# Minibinder variants against a polymerase nucleotidyl transferase domain-containing protein

The target is a polymerase nucleotidyl transferase domain-containing protein from Actinomycetota.

Target sequence: MPSDVDLLEALTRVAAETDRLRTQASESLRRAVGEAAESGLTQTQIARAIGRSQPEVSRLIKNYQASKFQPRSHLGMLLAKHRDGILALAHEHRVTNVRVFGSVARGEDDASSDVDLLVDLAPGADLFDLASLDVELEKLLGHKADIVPARMLRSHVARALAEAIAL

Starting binder sequence: SDPAIDRALALTFEVLDRFGDDLTLDDIEVILRVFKYAKRYVDNGGDPDDRRKVLYYFDRLREIAEELERRRAQ

Backbone model:
């Protein structure tokens, strides 16, 4: 018979994965709504498009603005400068939901710091896609990048998610 | 292909399969660097510097695997 420890570990894994997916979905919606508002769509248009109430859209926009990446450090400014290029390269490798965490997210980086990125892998993407993206981002940024799929941090994702800031 | 690179990748897949939920962030970064430099080694036509980096992180991964085995034996 499997031990109670084995069964509890399996339940913990399922719960952690479910929590990760809920967080990922919530952050994706907030960003999409916030970006739509910045592009000039009205809250009524957005609410209709996503099937949510206007008060919920208003809250999503407010939360997007509060969490918006506003870098002041050297590496933070570098990431902001190359934001579109980073997101385009990520998309080419089926990588989504690119977020910065670690020292850059906290504004504590220096010129020798690594860039820590937390990402999601779209269906069909594998670790070699991630490796390819890492190589290309290092060339683009001129700094080492550590690109970590959130899926791999399931049991220890809380700190990374708490500080992660969407690009 | 290069047998040492193949062994490094095989160990990486074994560690992910057996210990995936027990890995720290640092452990995961070692794993991702094995993939990074293995990919770069292939893309660069077998560059010796990339090979050295794969082997460096392979040694780090073996230490991680041994520590994880010790923890499960307790």
């Amino acid at each position: 018979m499997p031990s109670d420890v084995d069964l509890l570990e399996a339940l913990t894994r399922v719960a952690a994965e479910t929590d990760r997916l809920r967080t990922q979905a919530s952050e994706s919606l907030r960003r999409a709504v916030g970006e739509a508002a910045e592009s000039g769509l009205t809250q009524t248009q957005i609410a209709r498009a996503i099937g949510r109430s206007q008060p919920e859209v208003s809250r999503l926009i407010k939360n997007y603005q509060a969490s918006k990446f506003q870098p002041r450090s050297h590496l933070g400014m570098l990431l902001a400068k190359h934001r579109d290029g980073i997101l385009a390269l990520a998309h080419e490798h089926r990588v989504t939901n690119v977020r910065v965490f670690g020292s850059v997210a906290r504004g504590e980086d220096d010129a020798s710091s690594d860039v820590d990125l937390l990402v999601d892998l779209a269906p069909g993407a594998d670790l070699f896609d991630l490796a390819s993206l890492d190589v290309e981002l290092e060339k683009l940024l001129g700094h080492k990048a550590d690109i970590v799929p959130a899926r791999m941090l399931r049991s220890h994702v809380a700190r990374a998610l708490a500080e992660a800031i969407a690009l | 292909s290069d047998p040492a690179i193949d062994r490094a990748l095989a160990l990486t897949f074994e560690v992910l399969d057996r210990f995936g939920d027990d890995l720290t962030l640092d452990d995961i970064e070692v794993i991702l660097r094995v993939f990074k430099y293995a990919k770069r080694y292939v893309d660069n036509g077998g560059d010796p510097d990339d090979r050295r980096k794969v082997l460096y992180y392979f040694d780090r991964l073996r230490e991680i695997a041994e520590e994880l085995e010790r923890r499960r034996a307790q």

All structures and outcomes here are computed predictions, and no binding has been measured.

## Trial 1: T12A

T12A ranks far better than the starting design and becomes the parent, the design on which further changes are made. Position 12 lies in the binder's first helix, and neither threonine nor alanine makes steady contact with the target, so contacts do not explain the gain. Alanine favors helices more than the β-branched threonine does, and may stabilize the binder's own fold.

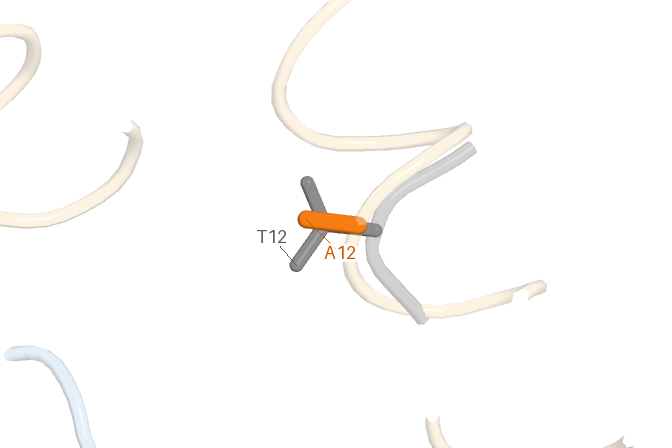
T12A, with the old side chain in gray and the new one in orange; target residues are blue in the close-ups, but none is near enough to appear here. In every panel, a dashed line is a polar contact in that particular model; the text follows the consensus of the predictions, so the two can differ.

## Trial 2: L16Y+I28Y+L32M

L16Y+I28Y+L32M is far inferior to the parent by the score and is dropped. In the parent's second helix, Ile28 rests against target Met152 and Leu153, and Leu32 against target Val148, Pro149 and Met152. Leu16, in the first helix, only grazes target Leu127 and Met152. The variant cannot be placed reliably on the target. Two bulky tyrosines may crowd this hydrophobic patch, though no single change can be blamed.

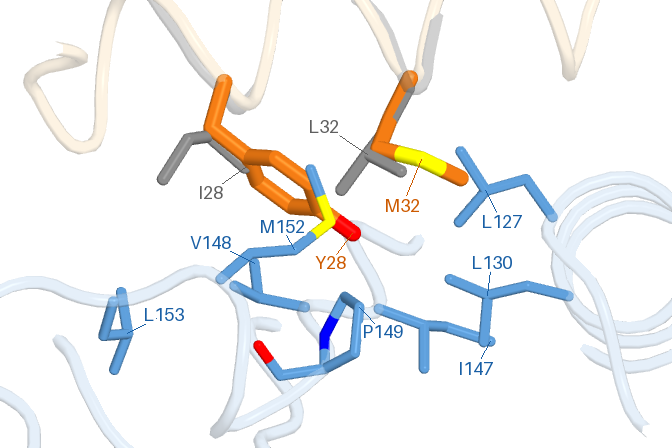
L32M and I28Y overlaid on the parent's pose, with target residues including Val148, Pro149, Met152 and Leu153.

## Trial 3: I28S+R40E

With I28S+R40E the design ranks far worse, and the parent stays. No dependable binding pose is predicted, so only the old contacts offer clues. Serine is probably too small and polar to replace Ile28 against target Met152 and Leu153. Farther along the second helix, the parent's Arg40 lies against target Val135 and forms a salt bridge with target Glu138, which a glutamate would be expected to repel.

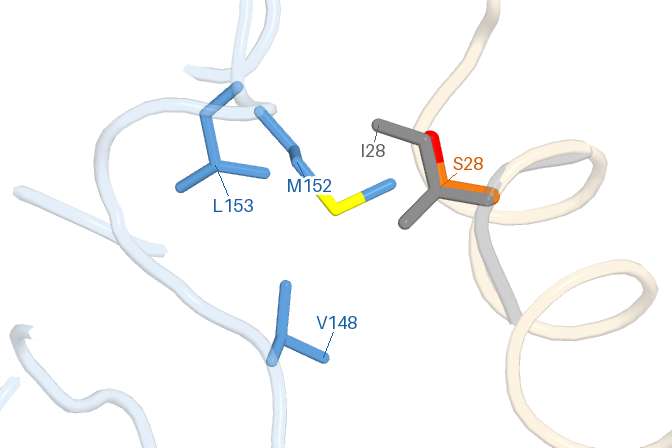
I28S overlaid on the parent's pose, beside target Val148, Met152 and Leu153.

## Trial 4: L9Y+L16I+R33K

L9Y+L16I+R33K ranks better, and all three changes carry forward. In the first helix, Tyr9 keeps the contact that leucine makes with target Phe128, while Ile16 settles against target Met152, which Leu16 only brushes. In the second helix, Lys33 retains the salt bridge to target Asp146 but lacks arginine's bridge to Asp114. Elsewhere, binder Lys39 gains contact with target Val135, and binder Leu32 loses target Met152. Better packing by the first helix may outweigh the lost bridge, but the trial does not separate these effects.

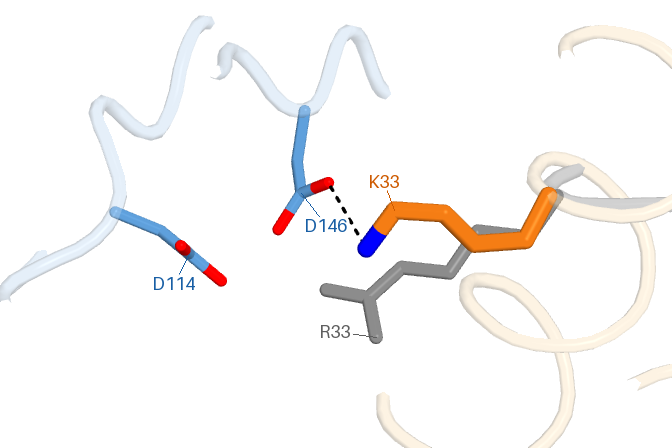
R33K with target Asp114 and Asp146.

## Trial 5: I28W+V30L

By the score, I28W+V30L is far inferior, and neither change is kept. Trp28 still touches target Met152 and Leu153 and even adds a hydrogen bond to the Met152 backbone. Position 30, also in the second helix, has no lasting target contact before or after. However, binder Ile16 loses target Met152 and binder Leu32 loses target Pro149. The large indole may push its neighbors off the surface, at a cost that neither the hydrogen bond nor new packing between binder Lys36 and target Glu138 repays.

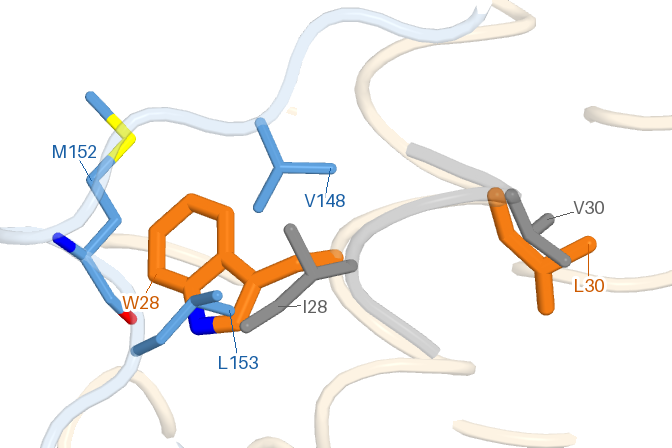
I28W and V30L with target Val148, Met152 and Leu153.

## Trial 6: F35W+K39R+D43K

F35W+K39R+D43K ranks far worse and leaves the parent in place. All three positions are in the second helix. In the parent, Phe35 sits against target Leu127 and Phe128, Lys39 lies along target Ala131, Ser132 and Val135, and Asp43 just reaches Val135. The variant's placement is too uncertain to read new contacts from. Tryptophan may be too large for the phenylalanine's site, although either other change could contribute.

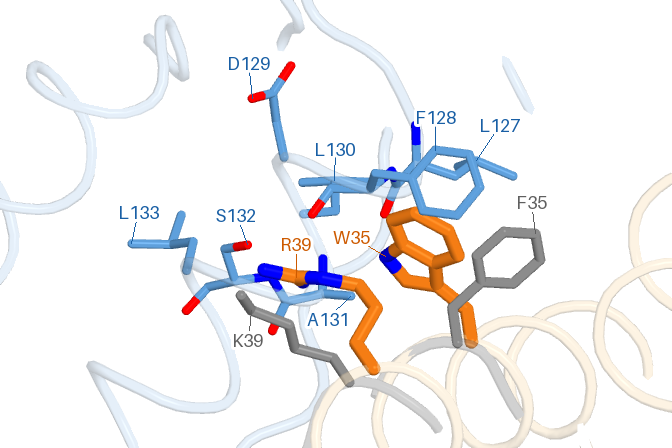
K39R and F35W overlaid on the parent's pose, with target residues including Leu127, Phe128, Ala131 and Ser132.

## Trial 7: K33R+K39Q

K33R+K39Q is superior by the score and becomes the new parent. Arginine returns to position 33 and again bridges both target Asp114 and Asp146, a job suited to its broad guanidinium group. Gln39 keeps contact with target Ala131 and Val135 but not Ser132. Between the two, binder Lys36 gains packing against target Glu138 and a hydrogen bond to the backbone of target Ala145. This richer polar network plausibly accounts for the gain, which belongs to the pair of changes.

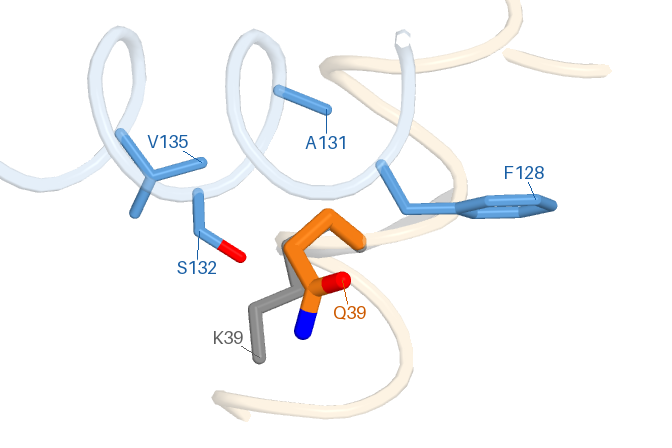
K39Q with target Phe128, Ala131, Ser132 and Val135.

## Trial 8: F35A

F35A ranks far worse than the parent and is discarded. It removes the ring that lies against target Leu127 and Phe128, and the prediction no longer settles on a trustworthy pose. As the only change, it accounts for the whole loss, probably because a methyl group leaves these hydrophobic target side chains uncovered.

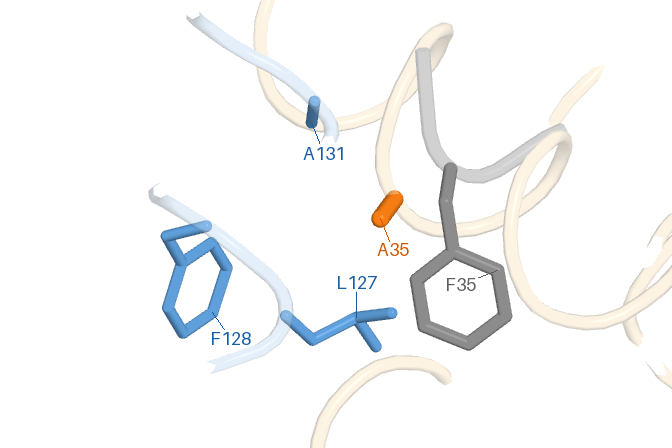
F35A with target Leu127, Phe128 and Ala131.

## Trial 9: Y9L+F58R

The pair Y9L+F58R is inferior by the score, so the parent stands. Leu9 touches target Phe128 as Tyr9 does, and position 58, in the third helix, has no steady target contact with either side chain. The losses appear elsewhere: binder Lys36 stops packing against target Glu138, and binder Gln39 against target Val135. This trial alone cannot assign them to either change.

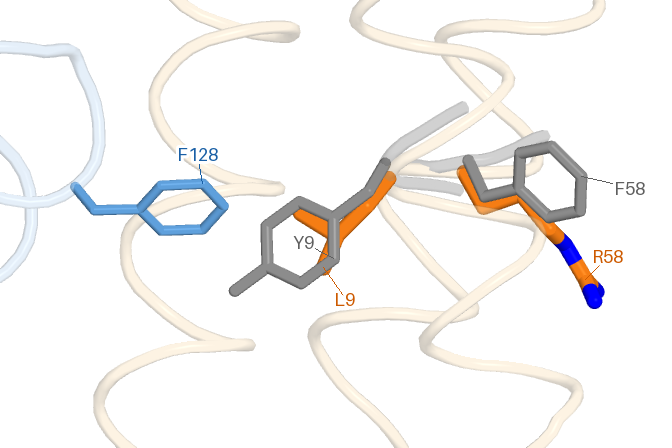
Y9L and F58R with target Phe128.

## Trial 10: Y9L

On its own, Y9L also ranks worse, and Tyr9 is retained. Leucine still meets target Phe128, but binder Gln39 again loses target Val135, and binder Lys36 loses its hydrogen bond to target Ala145. An aromatic partner for Phe128 may seat the binder in a way that helps the second helix. The result also shows that a drop like that of trial 9 does not require F58R.

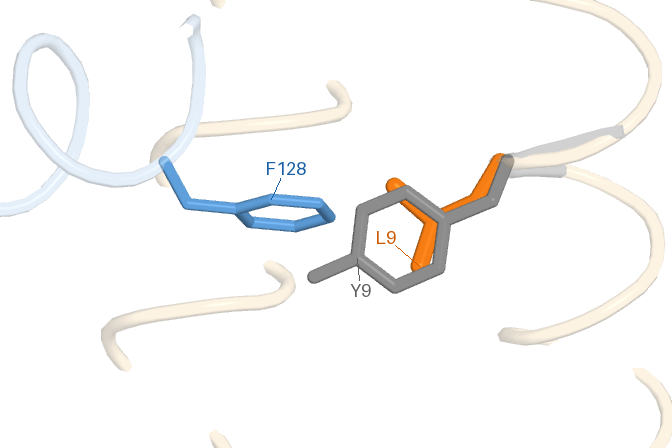
Y9L with target Phe128, the parent overlaid on the variant's pose.

## Trial 11: F35L

F35L is far inferior by the score and is not carried forward. Like alanine, leucine gives no reliable pose when it replaces the ring facing target Leu127 and Phe128. Hydrophobicity alone therefore seems insufficient. Together with the alanine and tryptophan variants, this suggests that the site suits a flat ring of phenylalanine's size.

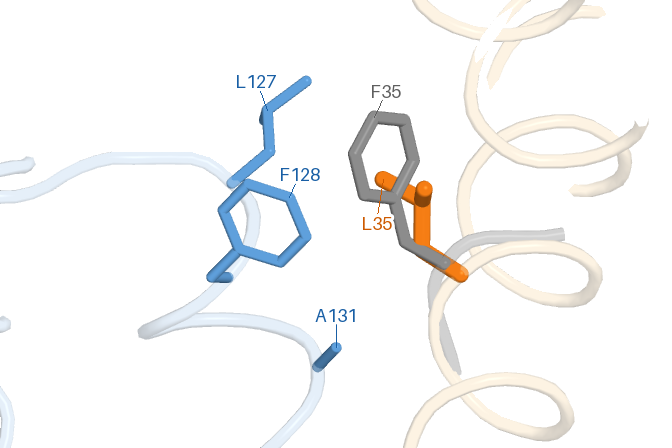
F35L with target Leu127, Phe128 and Ala131.

## Trial 12: F13Y+D22I+K36Y

Combining F13Y+D22I+K36Y gives a design that ranks far worse and is set aside. In the parent's first helix, Phe13 contacts target Phe128, while Asp22 has no steady target partner. Binder Lys36 forms salt bridges with target Asp134 and Glu138, packs against both, and hydrogen-bonds to the backbone of target Ala145. The variant's position on the target is uncertain. Losing the positive charge at this acidic site is a likely cause, although K36Y is not tested alone.

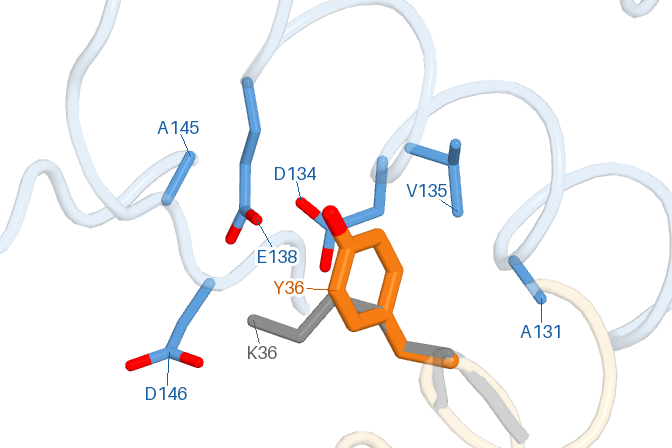
K36Y overlaid on the parent's pose, with target residues including Asp134, Glu138 and Ala145.

## Trial 13: L25M+E29K+F58R

L25M+E29K+F58R ranks better and takes over as the parent. In the second helix, Leu25 of the previous parent touches only target Val148, whereas the longer, flexible Met25 also reaches target Phe101 and Leu153. Binder Glu29 sits near the like charges of target Asp116 and Asp146; Lys29 instead forms a salt bridge with Asp116 and lies against Asp146. Arg58 again has no steady target contact. Broader packing and a switch from repulsion to attraction are both plausible reasons, but neither is isolated.

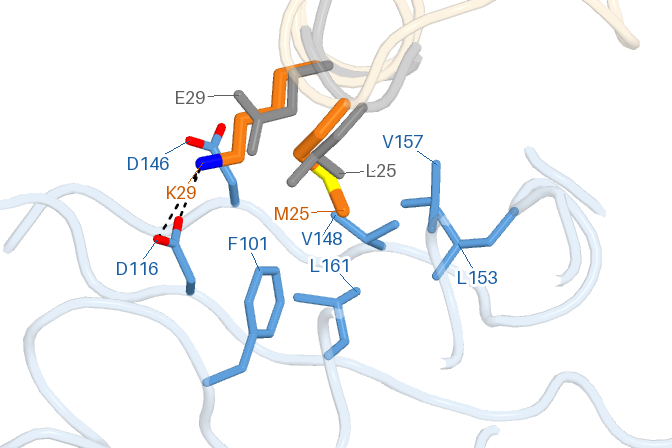
L25M and E29K with target residues including Phe101, Asp116, Asp146, Val148 and Leu153.

## Trial 14: K29N+K36N

With K29N+K36N the design is far inferior by the score, so both lysines stay. Asparagine is short and neutral, and cannot reproduce the salt bridges from binder Lys29 to target Asp116 or from binder Lys36 to target Asp134 and Glu138. No convincing pose emerges. As in trial 12, the result is consistent with a need for positive charge opposite the target's acidic residues.

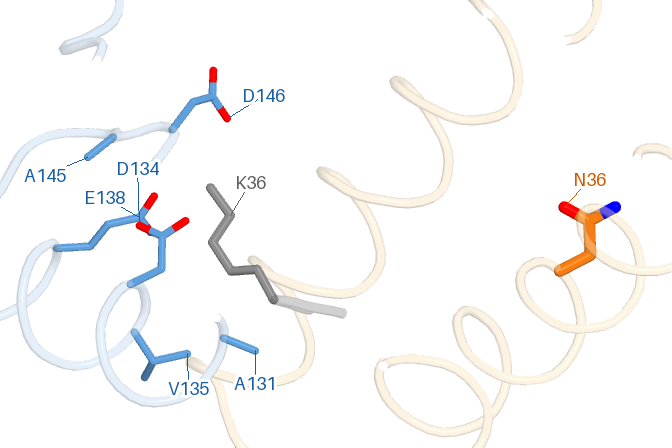
K36N overlaid on the parent's pose, with target residues including Asp134, Glu138 and Ala145.

## Trial 15: P3E+I16L+I31Y

P3E+I16L+I31Y ranks far worse and is not adopted. In the parent, Ile16 packs against target Met152, and Ile31 of the second helix skims the same residue. The variant takes a different pose, in which neither Leu16 nor Tyr31 holds a target contact. Position 3, early in the first helix, has none in either design. Disturbed packing around Met152 may contribute, but the altered pose makes the cause hard to locate.

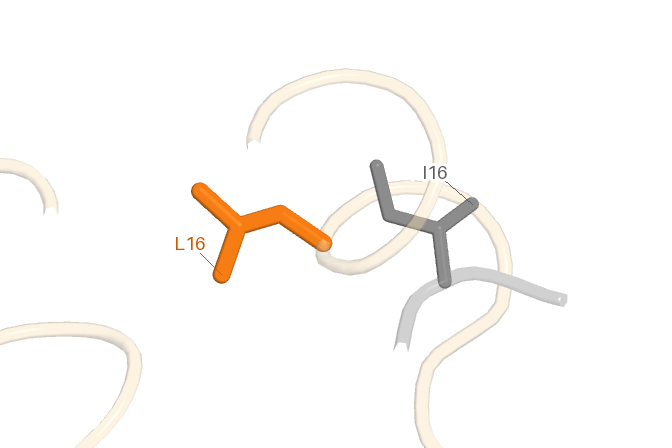
I16L with the parent overlaid on the variant's pose and no target residue near enough to draw.

## The design with L9Y+T12A+L16I+L25M+E29K+K39Q+F58R

The design from trial 13 is the best overall. It ranks far better than the start, and its interface is predicted with confidence.

Final binder sequence: SDPAIDRAYALAFEVIDRFGDDLTMDDIKVILRVFKYAQRYVDNGGDPDDRRKVLYYRDRLREIAEELERRRAQ

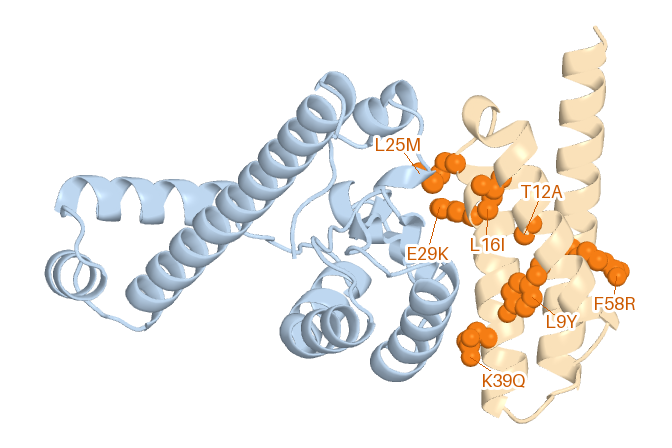
The whole final complex, with the target in pale blue, the binder in pale orange and the side chains that differ from the start as orange spheres.

## What this target wants from a binder

The predictions favor a second helix that presents long, positive side chains to the target's acidic residues: binder Lys29 to Asp116, Arg33 to Asp114 and Asp146, Lys36 to Asp134 and Glu138, and Arg40 to Glu138. Binder Asp21 adds a salt bridge of the opposite polarity with target Arg154, and neutral Gln39 suffices against target Ala131, Ser132 and Val135.

They also favor aromatic rings around target Phe128, supplied by binder Tyr9, Phe13 and Phe35, with single changes supporting the choices at 9 and 35. The target patch of Phe101, Val148, Pro149, Met152 and Leu153 is best matched by medium-sized hydrophobic side chains: binder Ile16, Met25, Ile28 and Leu32. Alanine is strongly favored over threonine at binder position 12, despite making no steady contact.

The clearest thing to avoid, by these predictions, is replacing binder Phe35 with a smaller aliphatic residue. Designs with a bulky aromatic or small polar residue at 28, or a neutral residue at 36, also rank far worse, although that evidence comes only from combined changes.